A proline in a loop of major sperm protein from Strongyloidea is the landmark of this site, with aromatic side chains of a nanobody gathered around it. The binding described here and the structures behind it are computational predictions, and none of it comes from an assay.

Target: MKIIKTGVDPHLFIRRRPIRDVNGETWESALTLQNTCQCGVLFKVKCTSNARIEIDDCADILLPGNEVQVPFRKKSAANGQDQLMVLYCLVGKQWMSEGSSAFRCWERAKKQDVITRRKIINIIEK

Starting nanobody: QVQLVESGGGSVQAGGSLRLSCAASGQTSSIYYFGWFRQAPGKEREGVAALNIDYGTTYYADSVKGRFTVSLDNAKNTVYLQMNSLKPEDTALYYCAALDKRNRRGRNTWENYYWGQGTQVTVSA

Predicted starting complex, target first:
Amino acid sequence: MKIIKTGVDPHLFIRRRPIRDVNGETWESALTLQNTCQCGVLFKVKCTSNARIEIDDCADILLPGNEVQVPFRKKSAANGQDQLMVLYCLVGKQWMSEGSSAFRCWERAKKQDVITRRKIINIIEK
Amino acid sequence: QVQLVESGGGSVQAGGSLRLSCAASGQTSSIYYFGWFRQAPGKEREGVAALNIDYGTTYYADSVKGRFTVSLDNAKNTVYLQMNSLKPEDTALYYCAALDKRNRRGRNTWENYYWGQGTQVTVSA
Repeated sequence: MKIIKTGVDPHLFIRRRPIRDVNGETWESALTLQNTCQCGVLFKVKCTSNARIEIDDCADILLPGNEVQVPFRKKSAANGQDQLMVLYCLVGKQWMSEGSSAFRCWERAKKQDVITRRKIINIIEK
Repeated sequence: QVQLVESGGGSVQAGGSLRLSCAASGQTSSIYYFGWFRQAPGKEREGVAALNIDYGTTYYADSVKGRFTVSLDNAKNTVYLQMNSLKPEDTALYYCAALDKRNRRGRNTWENYYWGQGTQVTVSA
């Protein structure tokens, strides 16, 4: 199983962790997301199949230079073609309020029509 | 539950140096990130330098790379910003920020964000 990200992003650097076989039908891995810009990054991670892919800690705000690991578990797909999607937007100081959750921040982003960006990460099974 | 107090700001001529300090007090054992931010008149607050304690990584904005250094004294819970070769465009109010360990509430995650009150840096030509 191989994780392939698309291109270099000037705002968000994405690295993969080694894939660990749990029992031959279930795999564990993680994405490392790093904010490489001077503003905050509000992100969430989605997938092609909630039945095959379980994602922990899938939304947060990253301050400049900060990083987070987003672990996930995956069952094999018949066609071997699942994807993760990282949705994100750039946010200013007002979004990085004390005690705010990423969930509340995404609700606010929808109401304010903030520009959302997308990065696709392919998972290749062989 | 965490207080951040910046100090070390002041006025200096271009080419000079200053060292900013940010002392953290209160429940500091779960802090894993310190960041330095600045805001110049009429501009948005921007990240300058940061340190992620858990990964041991540092971040610098392109405009300050090679001139500024962030460091941490764990024993004193104090983060520093050494600013060398200062330029007039470095003039700003400088803020310290900290994050504690992530928490989960149901299916949501959240962190506590702490901010200092800021310390002024003025660089004259």

Numbering runs sequentially along each chain, without an antibody scheme. The proline is target P64, and binder Y33, F37 and Y59 meet it, while CDR3 faces the target's acidic D57 and D60. Each variant is built on the best design so far, called the parent sequence.

## Variant 1

Under N103S and W110E, predicted affinity moves sharply downward, and no reliable pose is found. Neither CDR3 residue holds a steady target contact in the parent, so the contacts do not explain the loss.

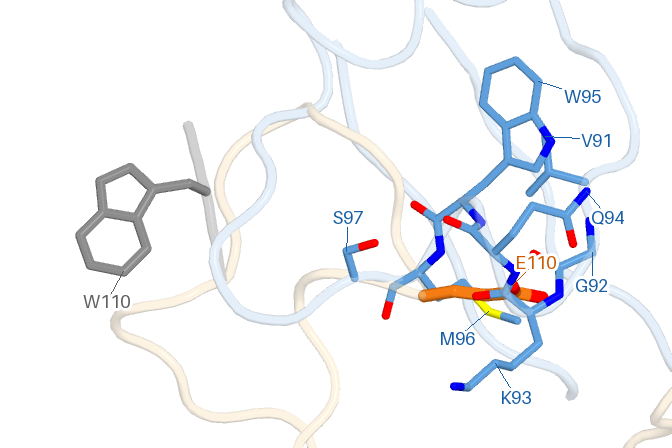
W110E is overlaid on the parent's pose near target V91 to S97, with the old side chain gray, the new one orange and the target's residues blue. Throughout, dashed lines are the polar contacts of just the one model drawn; the discussion ignores those that don't recur across predictions.

## Variant 2

With Y55F and R104I, the binder likely ranks far below the parent sequence, and its placement becomes uncertain. Binder Y55, in CDR2, rests against target E67 and loses only a hydroxyl. Isoleucine cannot replace the salt bridge from binder R104 to target D57. Either change could be responsible.

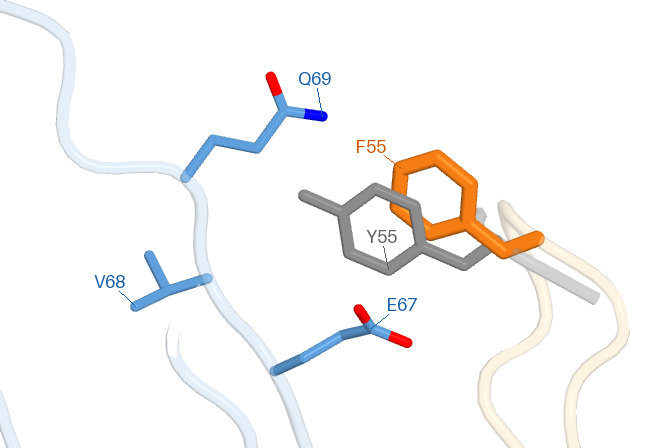
Y55F is overlaid on the parent's pose beside target E67, V68 and Q69.

## Variant 3

The predicted effect of D54K and E111S on binding is positive. Binder E111, in CDR3, sits near target D60, and the small, neutral serine plausibly relieves repulsion between the two carboxylates. CDR2 position 54 has no steady contact either way, although the pair cannot be separated. Both substitutions enter the parent sequence.

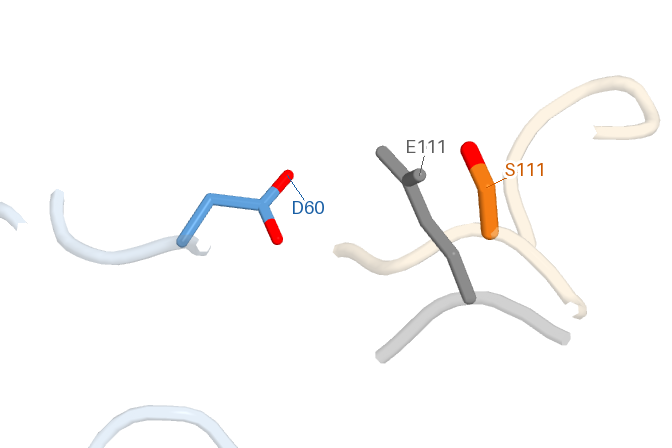
E111S is shown with target D60.

## Variant 4

In the Y33N and N52V variant, modelled recognition of the target is much poorer than in the parent, with no settled pose. Binder Y33, in CDR1, lies against target L63 and N66 and hydrogen-bonds to the P64 backbone. Asparagine lacks that reach, and valine cannot make the hydrogen bond from binder N52 to target N66.

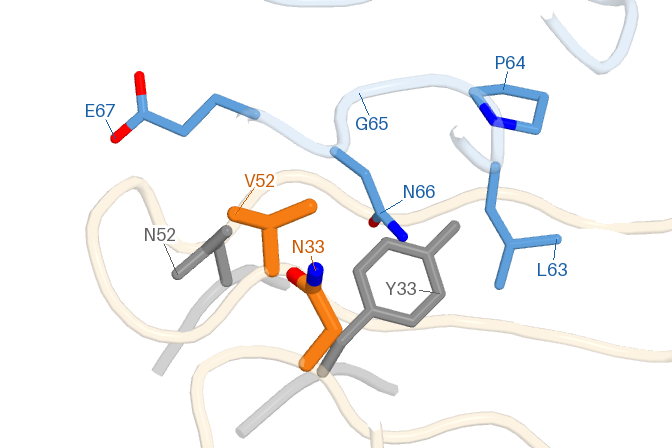
Y33N and N52V are shown with target L63 to E67.

## Variant 5

For the K101R and W110E variant, predicted binding deteriorates. The arginine gains a salt bridge to target D60, while the glutamate gives up tryptophan's marginal contact there. Binder R107 also loses its packing with target E54 and its backbone bond to target D57, so the new ion pair may come at a cost elsewhere in CDR3.

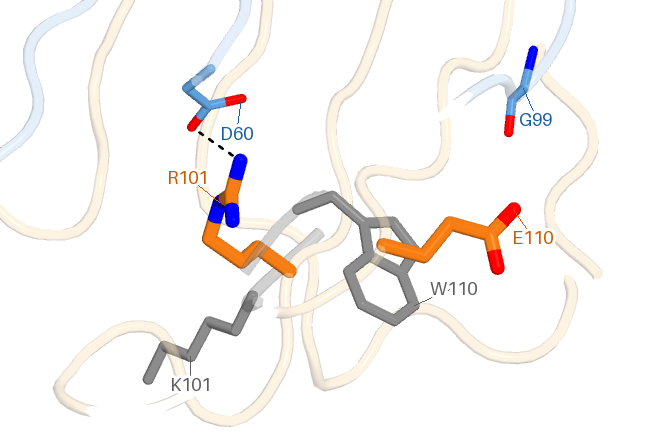
W110E and K101R are shown with target D60 and G99.

## Variant 6

Under Y55S and Y59I, computed affinity falls steeply. Serine hardly reaches target E67. Binder Y59, in CDR2, covers target C37, P64 and G65 and hydrogen-bonds to the C37 backbone, but isoleucine keeps only the G65 contact. Framework E46 and A61 also lose contacts with target Q38, and new packing of binder Y113 against target I61 evidently does not compensate.

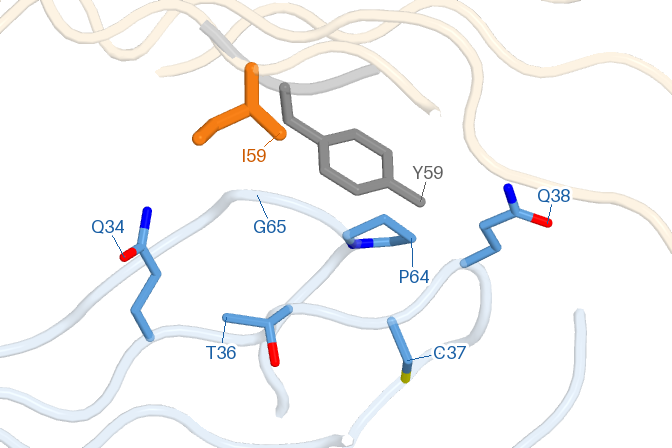
Y59I is shown with target Q34, T36 to Q38, P64 and G65.

## Variant 7

With Y33N and R104A, the binder is expected to rank far below the parent, and it has no dependable pose. Binder R104 makes no steady contact in the current parent, so suspicion falls mainly on removing the Y33 ring from the target's P64 loop.

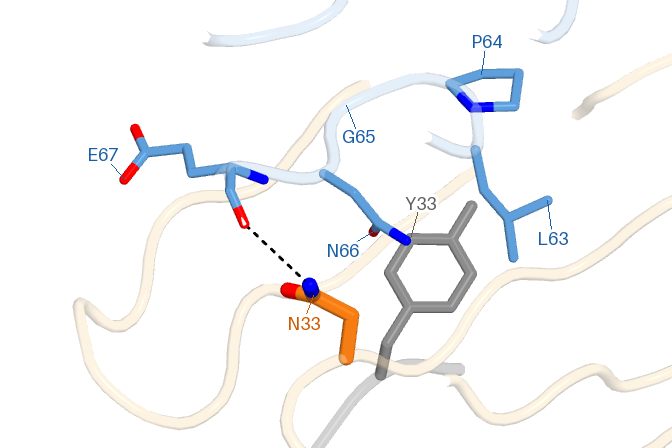
Y33N is shown with target L63 to E67.

## Variant 8

The modelled effect of R107G, T109R and Y113K, all in CDR3, is negative. Glycine keeps the backbone bond to target D57 and adds one to C58, but forfeits the salt bridge to target E54. Binder R109 replaces a hydrogen bond to target D57 with a salt bridge. Lysine still touches target M96 but loses tyrosine's contacts with I61 and L63, a mostly hydrophobic patch that probably suits a ring better.

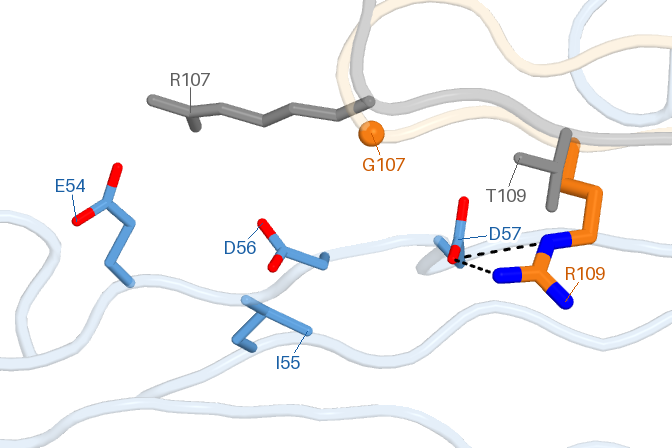
R107G and T109R are shown with target E54 to D57.

## Variant 9

In the Y55W and Y113W variant, predicted recognition is far poorer than in the parent. Binder W55 still meets target E67. Binder W113 keeps target L63 and reaches G99, but loses M96 and the hydrogen bond to the I61 backbone. The pose shifts, perhaps to accommodate the bulkier rings.

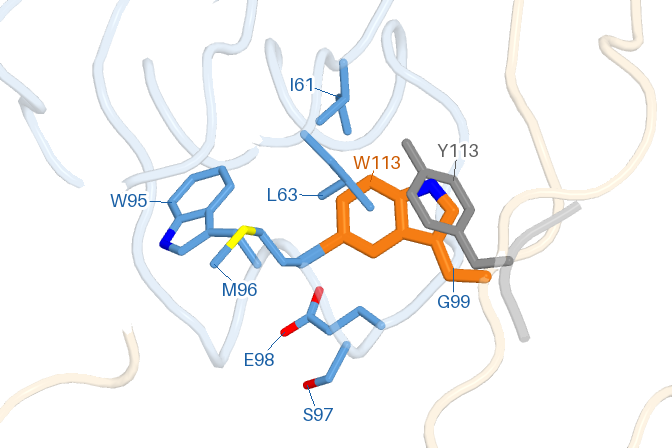
Y113W is shown with target I61, L63 and W95 to G99.

## Variant 10

For the Y33N, Y55F and R107Y variant, binding probably deteriorates severely, and no convincing pose emerges. The ring at the target's P64 loop and the positive charge facing target E54 disappear together, so the blame cannot be apportioned.

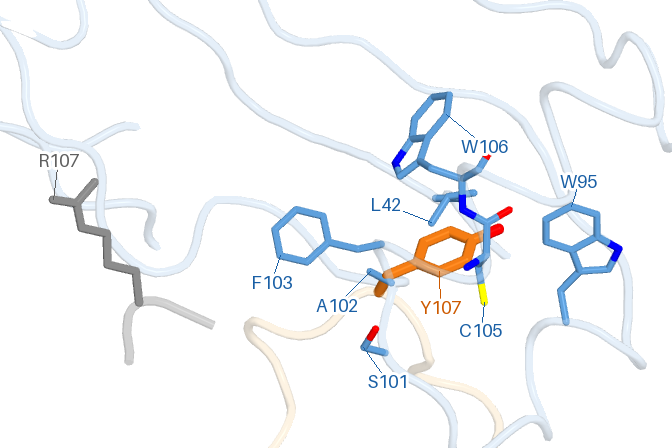
R107Y is overlaid on the parent's pose near target L42, W95, S101 to F103, C105 and W106.

## Variant 11

Under Y59N and L99K, predicted affinity drops a long way, leaving the pose unresolved. Asparagine is probably too short to span target C37 and P64 as tyrosine does. Lysine brings a charge to a CDR3 position that lies against the target's hydrophobic L63.

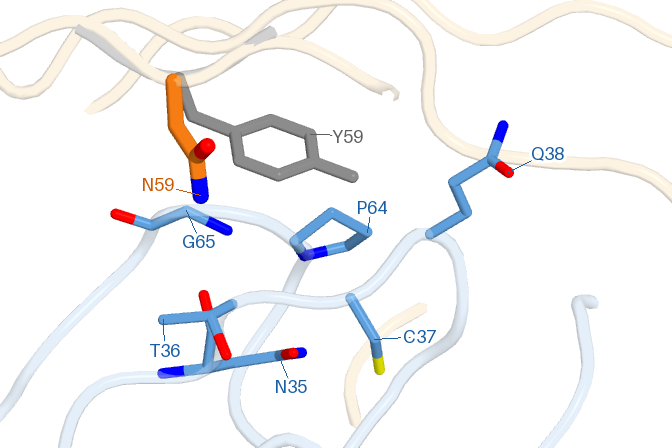
Y59N is overlaid on the parent's pose beside target N35 to Q38, P64 and G65.

## Variant 12

With T109R and Y113W, the binder likely ranks far beneath the parent and cannot be placed with confidence. Both substitutions enlarge residues already touching the target, at D57 and around L63 respectively. This echoes the earlier W113 variant and suggests crowding, without isolating it.

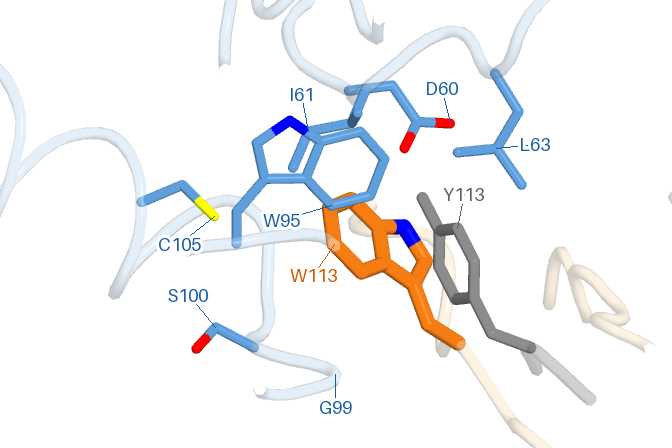
Y113W is shown with target D60, I61, L63, W95, G99, S100 and C105.

## Variant 13

The computed effect of Y33F and R107P is strongly negative, with no trustworthy pose. Phenylalanine keeps the ring but lacks the hydroxyl that bonds to the target's P64 backbone. Proline removes the charge facing target E54 and a backbone NH where CDR3 pairs with target D57, so this is no clean test of the hydroxyl.

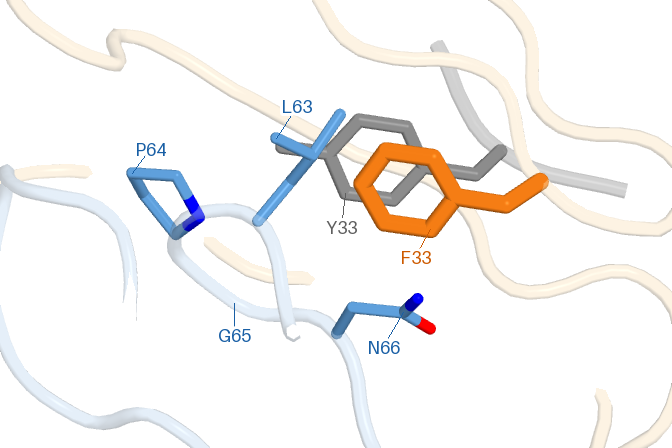
Y33F is shown with target L63 to N66.

## Variant 14

In the N52R, Y59F and Y113L variant, predicted recognition is much weaker than in the parent, and the pose is undefined. A long arginine replaces the compact partner of target N66, while the two tyrosine substitutions remove hydroxyls able to bond to the target backbone at C37 and I61.

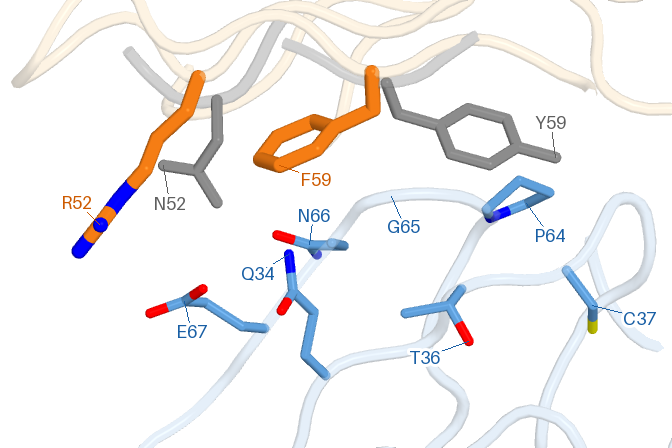
Y59F and N52R are overlaid on the parent's pose near target Q34, T36, C37 and P64 to E67.

## Variant 15

For the Y33V and N108D variant, modelled binding deteriorates greatly, again without a firm pose. Valine has neither tyrosine's reach nor its hydroxyl. Binder N108 lies against target F103, and aspartate there may be unwelcome beside an aromatic ring on an acidic face.

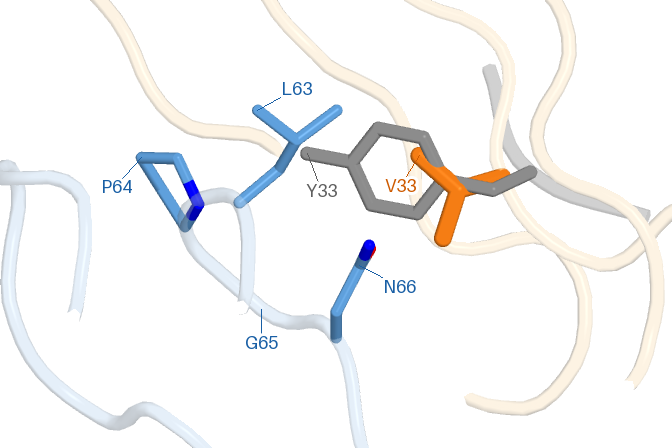
Y33V is shown with target L63 to N66.

## Variant 16

Under S30D and W110E, predicted affinity moves upward. CDR1 position 30 has no steady contact before or after. The glutamate trades a faint contact with target D60 for faint ones with target S100, S101 and F103, and binder K101 gains a salt bridge to target D60. W110E also appears in two losing variants, so its value may depend on its companions. Both substitutions are carried forward.

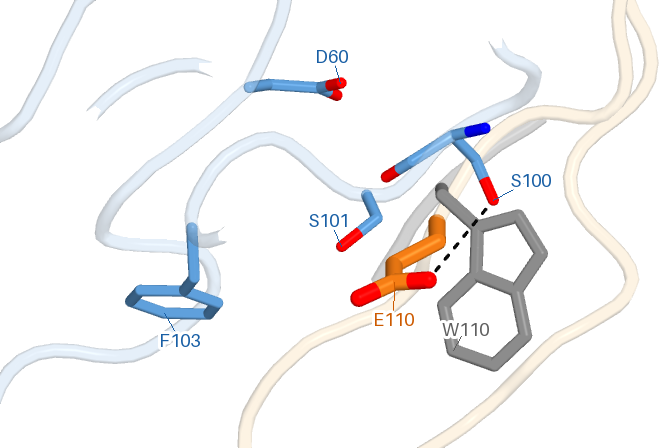
W110E is shown with target D60, S100, S101 and F103.

## Variant 17

With L99S, R104Q and Y113F, the binder likely ranks above the parent sequence. Binder F113 gives up the hydrogen bond to the target's I61 backbone but nestles against I61, L63, M96, S97 and S100. Serine relinquishes target L63, possibly making room for the ring, and position 104 remains out of steady contact. Framework F37 also loses target L63, but binder G47 and N52 gain hydrogen bonds to target Q38 and E67, and binder R105 meets target F103. All three substitutions are kept.

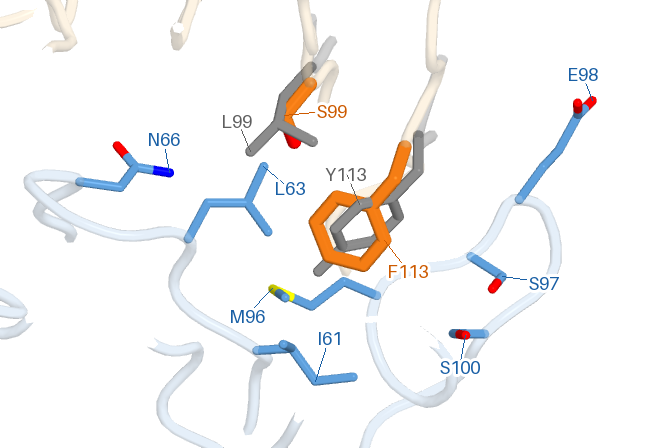
Y113F and L99S are shown with target I61, L63, N66, M96 to E98 and S100.

## What the target wants

The best design overall carries S30D, D54K, L99S, R104Q, W110E, E111S and Y113F. It is predicted to bind far better than the starting nanobody, with a confidently modelled interface.

Final nanobody: QVQLVESGGGSVQAGGSLRLSCAASGQTSDIYYFGWFRQAPGKEREGVAALNIKYGTTYYADSVKGRFTVSLDNAKNTVYLQMNSLKPEDTALYYCAASDKRNQRGRNTESNFYWGQGTQVTVSA

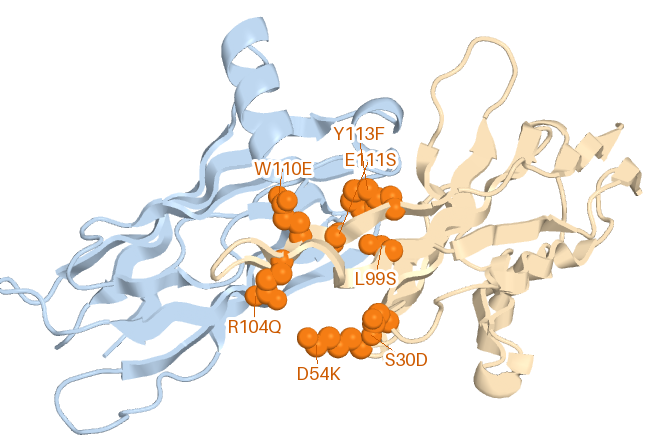
The final complex has the target in pale blue, the binder in pale orange and the substituted side chains as orange spheres.

The predictions favor tyrosines at binder positions 33 and 59, packing around target P64 and hydrogen-bonding to the target backbone. Binder N52 and Y55 complete this region at target N66 and E67, and framework E46 and G47 hold target Q38. Every variant altering 33, 52, 55 or 59 fares much worse, though always with other substitutions present.

In CDR3, the models favor binder K101 opposite target D60 and binder R107 opposite target E54 and D56, with its backbone free to pair with target D57. A small polar residue suits position 111, where serine hydrogen-bonds to target D60 in the final model. Binder E110 there bonds to target S101 and the A102 and F103 backbone. Position 113 appears to suit phenylalanine against target I61, L63 and M96.

The predictions argue against a carboxylate facing target D60, tryptophan or lysine at binder position 113, and trading established packing and backbone bonds for an extra salt bridge.